A minibinder against a LysR family regulator

The binder covered a largely nonpolar surface on a DNA-binding transcriptional regulator of the LysR family, from Hyphomicrobiales. In the 90-residue starting design, a helix lay against an alanine-rich target helix, a strand paired with an exposed target strand, and a long N-terminal loop ran across the neighbouring surface. All structures and outcomes here were computed, and none was measured.

Target sequence: MNDSSQQARRIGSFRQLLVAAPDVAAAFRSKTPDELAALPFIANGALDEPLVWRFTRRDIDSRTIRMRQSISINTTPAVLGAALAGGGLCVLPDYLVAEHLKSRRLVHVLPSWSLPTGGIHAVYPAARFRPPKITAFVAMLVQEGRTLASKFPE

Starting binder: MRRRFNNSQEIILRIDDDSPRAAAERLAGLLEAILRIFRPRLAGPEIIDINVDEEDNVIYIRLADRTIIVHYDDDGNIVDVEEFPNEEEE

Mutant 1 carried E10K+L35A. Binder Glu10 had hydrogen-bonded to target His121 and rested on Gly119, while binder Leu35 lay against target Ala82 and Ala85. The mutant scored far below the starting design. Lys10 still touched His121, but Ala35 only grazed Ala85, and binder Glu25 lost its hydrogen bond to target His100. Alanine was probably too short to cover the target's small side chains, although the charge reversal may also have contributed.

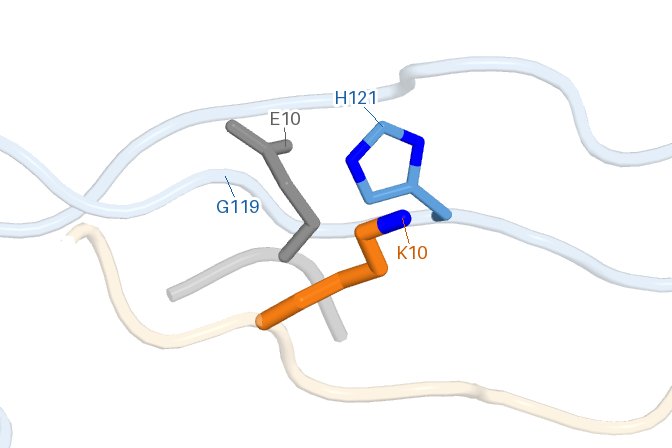
E10K near target Gly119 and His121, with the old side chain gray, the new one orange and target residues blue. In every panel, a dashed line is a polar contact in that particular model; only those that persist from model to model count as bonds in the text.

Mutant 2 made three substitutions in the binder helix, A24L+A28I+E32K. Ala24 had touched target Pro77 and Ala28 target Leu80, while Glu32 lay across target Gly81, Leu84 and Ala85 and formed a salt bridge with Arg105. The set was expected to reduce affinity greatly, and no reliable binding arrangement emerged. Larger side chains may have crowded the helices apart, and lysine would face a like charge in Arg105.

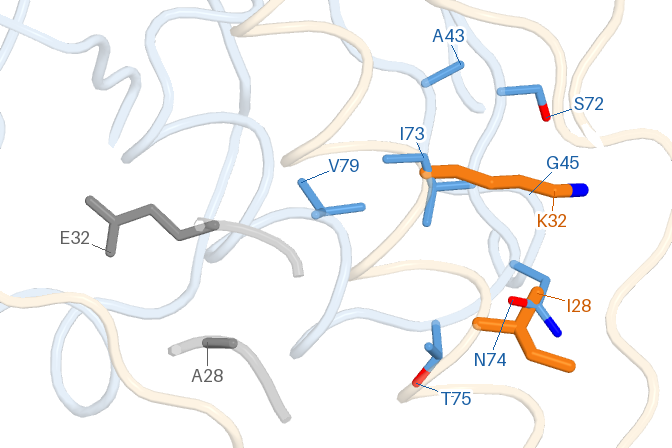
E32K and A28I overlaid on the starting pose, with target residues including Ser72, Ile73, Asn74 and Val79.

Mutant 3 combined L27S+A28G+I50F. Binder Leu27 and Ala28 had contacted target Pro77 and Leu80. Binder Ile50 had nestled against target Ile71 and Ile73, its backbone hydrogen-bonded to Ser72 and Asn74. The combination was predicted to be strongly deleterious. Ser27 and Gly28 made no lasting contact, and the binder moved, bringing Phe50 to target Phe137. Stripping nonpolar surface from the helix while enlarging the strand residue plausibly unseated both.

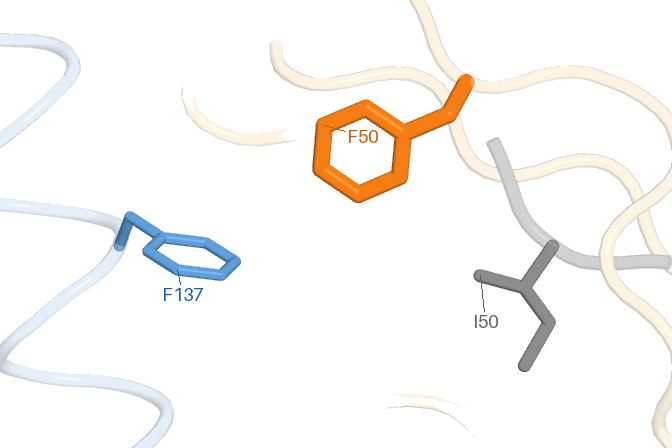
I50F beside target Phe137, with the old binder overlaid on the new pose.

Mutant 4 was R36F+I50G. Binder Arg36 had touched target Ala85 and hydrogen-bonded to the backbone of Leu84, close to the like-charged Arg105, and binder Ile50 had sat in the strand pairing. This mutant fell far below the starting design, and its position on the target was uncertain. Phenylalanine cannot supply arginine's hydrogen bond, and glycine removes packing and favors strands poorly, so either could have been responsible.

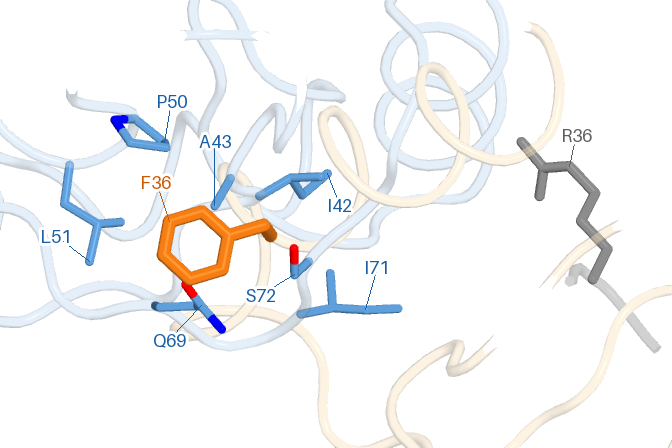
R36F overlaid on the starting pose, with target residues including Gln69, Ile71 and Ser72.

Mutant 5 paired S8Y+E32N. Binder Ser8 had hydrogen-bonded to the backbone of target Thr117, and binder Glu32 had bridged to target Arg105. A large reduction in affinity was expected, again without a dependable pose. Asparagine is shorter than glutamate and uncharged, so losing the salt bridge was a plausible cause, though the bulky tyrosine could not be excluded.

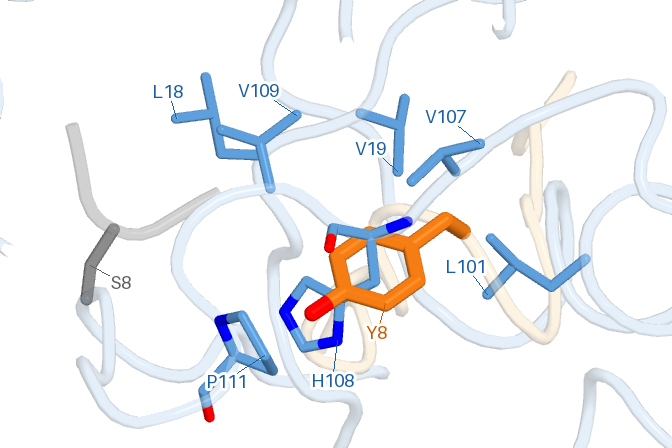
S8Y overlaid on the starting pose, with target residues including Leu18, Val19, Val107 and His108.

Mutant 6 introduced E10G+R21L. Binder Glu10 had contacted target Gly119 and His121, whereas binder Arg21 only brushed target Tyr95 and Phe152. The pair was predicted to be beneficial and became the running best. In a shifted pose, Leu21 settled against Tyr95, Gly10 barely reached the target, and binder Asn7 lost several contacts. Leucine probably suited the aromatic ring better, and glycine may have let the loop relax. The hydrogen bond from Glu10 was dispensable in this setting, which pointed back to L35A as a suspect in mutant 1.

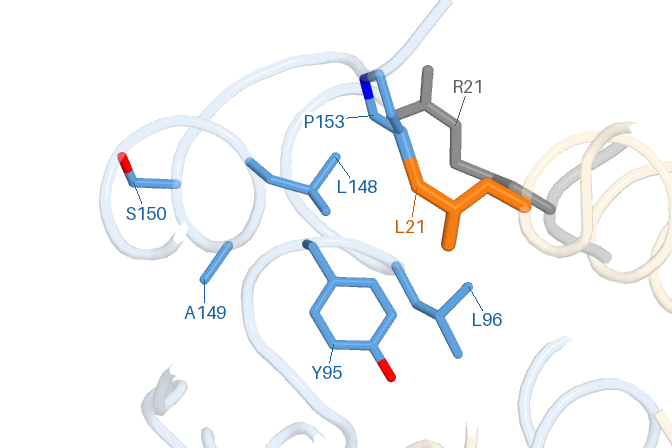
R21L with target residues including Tyr95, Leu96 and Leu148.

Mutant 7 added N6R+E32L+I50F. Binder Asn6 had grazed target Ala46, while binder Glu32 held its salt bridge and Ile50 its place on the target strand. The result scored far below the running best and could not be placed confidently. Leucine could offer nonpolar contact but no charge to pair with Arg105, and phenylalanine may have fitted poorly between the target isoleucines.

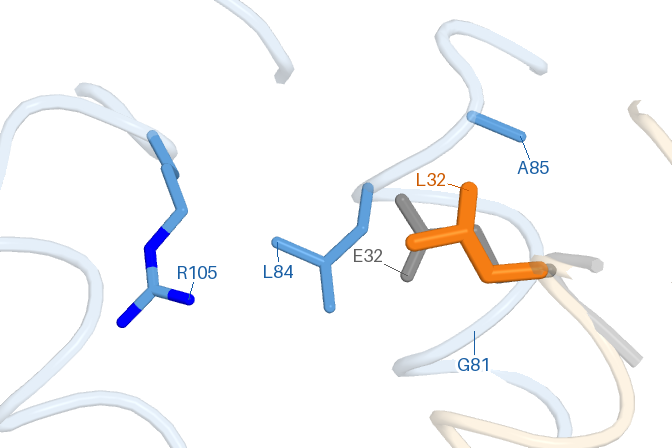
E32L with target Gly81, Leu84, Ala85 and Arg105.

Mutant 8 brought together N6D+Q9N+D49T. In the running best, binder Asn6 lightly touched target Ala46, binder Gln9 skimmed target Phe14, Leu47 and Gly118, and binder Asp49 lay against target Ser72. These substitutions were expected to enhance affinity, and they were carried forward with E10G+R21L. Asp6 had no stable contact, Asn9 rested on Leu47, and Thr49 only grazed Ser72. As the binder shifted, its Leu42 reached target Ile71 and Gly87, and its Ile48 gained a backbone hydrogen bond with target Ser70. Threonine favors strands more than aspartate does and may have helped extend the pairing, but its effect was not isolated.

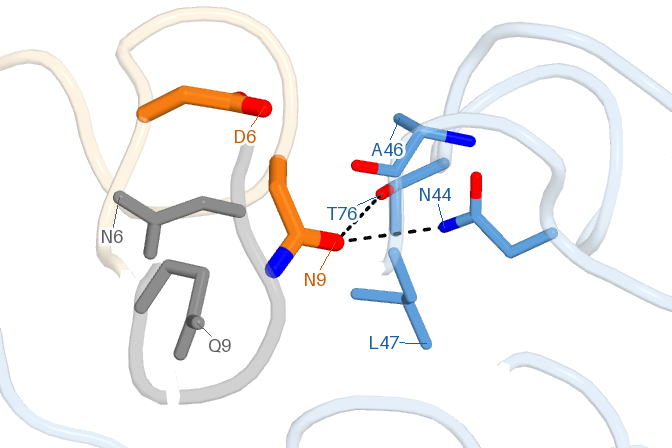
Q9N and N6D with target Asn44, Ala46, Leu47 and Thr76, the old binder overlaid on the new pose.

Mutant 9 tested L31M+L35F. Binder Leu31 had covered target Ala78, and binder Leu35 target Ala82 and Ala85. The change was predicted to be neutral, so the running best stayed. Met31 additionally reached Gly81 and Ala82, and Phe35 reached Ile71. However, binder Arg36 lost its hydrogen bond, and binder Leu42 left target Ile71 and Gly87. The larger side chains seemed to trade one set of contacts for another.

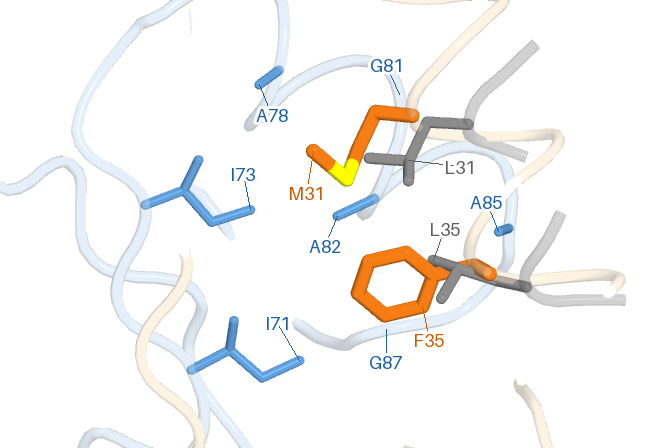
L35F and L31M with target residues including Ile71, Ala78, Ala82 and Ala85.

Mutant 10 carried N9D+I50M+E54K. Binder Asn9 had contacted target Leu47, binder Ile50 target Ile71 and Ile73, and binder Glu54, faintly, target Thr75. It scored far below the running best. Met50 kept the strand contacts, but Asp9 left Leu47 and Lys54 had no steady partner. Binder Ile11 also lost target Ile120, and binder Leu42 lost target Ile71 and Gly87. A new charge beside a nonpolar patch may have displaced the loop, and methionine may have braced the strand less firmly.

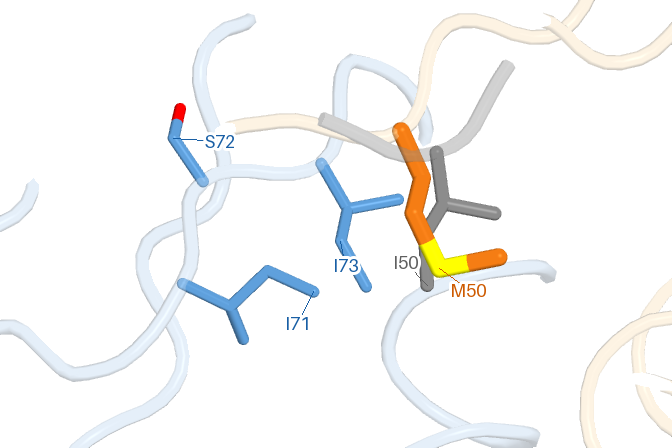
I50M with target Ile71, Ser72 and Ile73.

Mutant 11 was F5L+I50V. Binder Phe5 had only brushed target Gly119, while binder Ile50 spanned both target isoleucines. The pair was expected to reduce affinity. Leu5 found target His121, and Val50 kept its backbone bonds and Ile73 but no longer reached Ile71. Binder Leu42 also left Ile71, and the bond from binder Ile48 to target Ser70 disappeared. Valine was probably slightly too short, though F5L could have contributed.

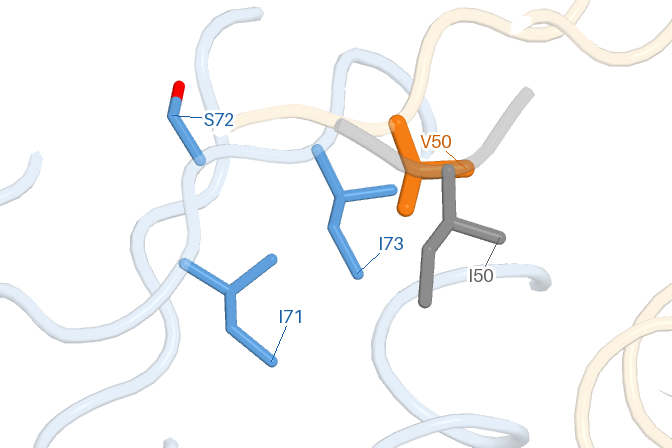
I50V with target Ile71, Ser72 and Ile73.

Mutant 12 altered the binder's N terminus with M1F+R3Y. Neither original residue had made a persistent contact. The substitutions were predicted to be deleterious. Phe1 landed on target Val123, Phe137 and Leu141, while Tyr3 stayed free. The pose shifted, costing binder Leu42 its contacts with target Ile71 and Gly87, and binder Ile48 its bond to target Ser70. The new patch apparently did not compensate.

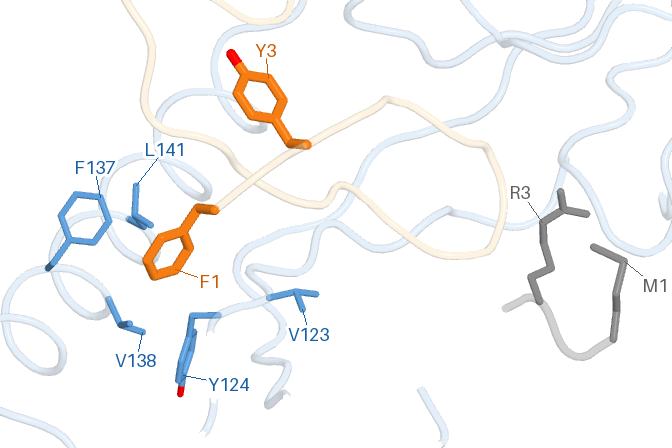
M1F and R3Y with target residues including Val123, Phe137 and Leu141, the old binder overlaid on the new pose.

Mutant 13 used M1F+R2A, at two binder positions that had no regular target partner. It scored below the running best. This time Phe1 found no lasting contact, and Ala2 touched the target's own Met1. The same Leu42 and Ile48 contacts were lost as in mutant 12, but nothing at the substituted positions explained why.

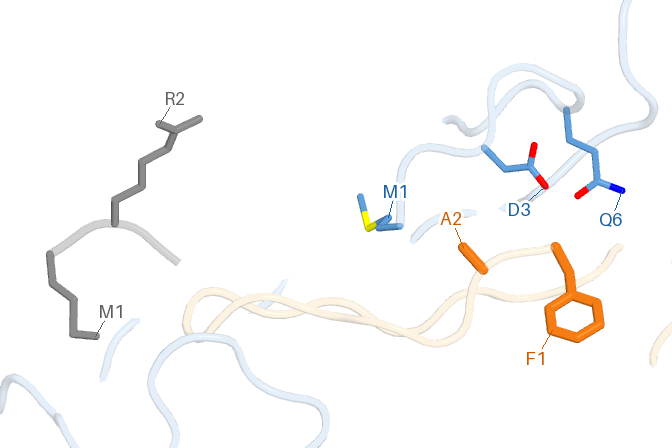
R2A and M1F with target Met1, Asp3 and Gln6, the old binder overlaid on the new pose.

Mutant 14 joined R3Y+L27I+L35F. Binder Arg3 had been free, binder Leu27 had touched target Pro77, and binder Leu35 target Ala82 and Ala85. Together they were expected to reduce affinity. Tyr3 reached target Phe137, Ile27 added Ala78, and Phe35 added Ile71. Meanwhile binder Asn9, Arg36 and Leu42 each lost an interaction. Because L35F had been tolerated in mutant 9, its companions here were the likelier cause.

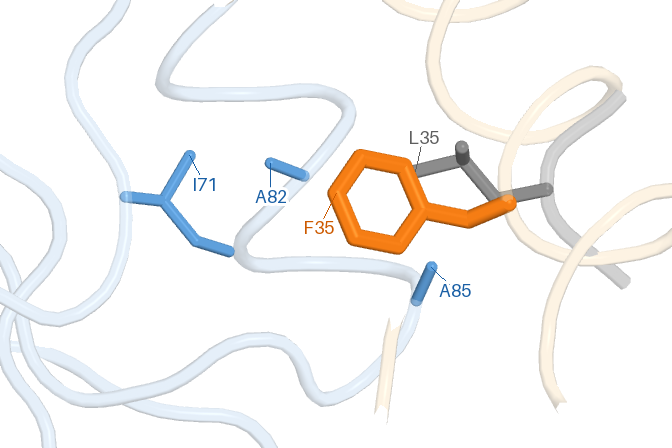
L35F with target Ile71, Ala82 and Ala85.

Mutant 15 carried D6E+I50S. Binder Asp6 had lacked a steady partner, whereas binder Ile50 lay against target Ile71 and Ile73. The mutant was predicted to be strongly deleterious, and no trustworthy pose was obtained. D6E was conservative, so placing a small polar serine against two isoleucines was the more probable cause.

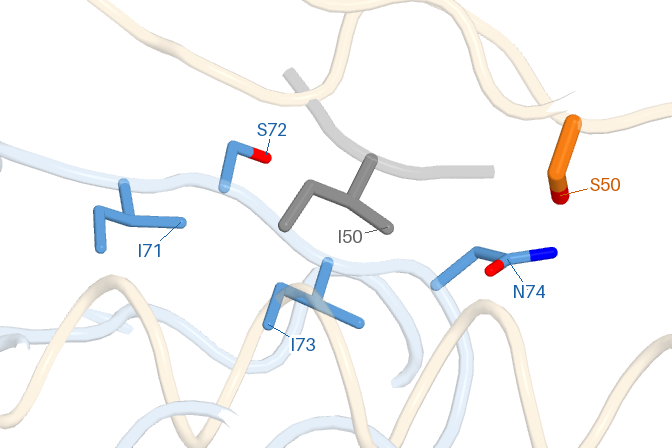
I50S overlaid on the earlier pose, with target Ile71, Ser72, Ile73 and Asn74.

The best design overall was mutant 8, which carried N6D+Q9N+E10G+R21L+D49T. It scored far above the starting design, and its interface was predicted with confidence.

Final binder: MRRRFDNSNGIILRIDDDSPLAAAERLAGLLEAILRIFRPRLAGPEIITINVDEEDNVIYIRLADRTIIVHYDDDGNIVDVEEFPNEEEE

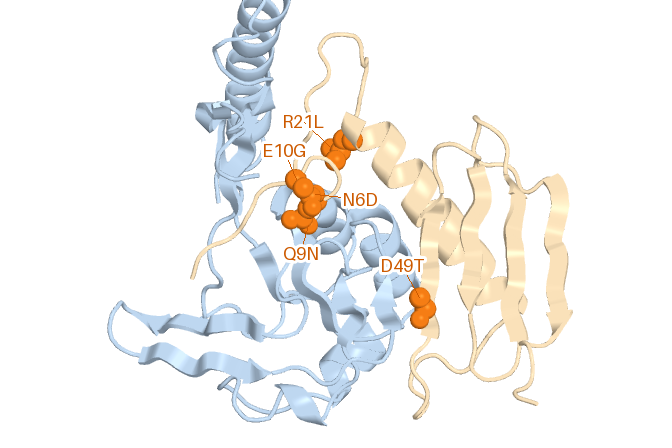
The final complex, with the target pale blue, the binder pale orange and side chains that differ from the start as orange spheres.

The predictions favored a binder that gripped both the target helix and the strand beside it. Along the helix, from Pro77 to Ala85, they favored alanines at binder positions 24 and 28 and leucines at 27, 31 and 35, although Met31 and Phe35 were tolerated together. Binder Glu25 and Glu32 supplied polar partners for target His100 and Arg105, and binder Arg36 bonded to the backbone of target Leu84. Along the strand, they favored backbone pairing from target Ser70 to Asn74, with binder Leu42, Ile48 and Ile50 covering Ile71. Leucine at binder position 21 appeared to suit target Tyr95, as did the neutral Asn9 against target Leu47.

The predictions argued against replacing Glu32 or Ile50, since every mutant that did so scored lower, though always with other substitutions present. They also disfavored shrinking the helix leucines, enlarging its two contacting alanines, or adding aromatic residues at the N terminus, where new contacts came with losses elsewhere.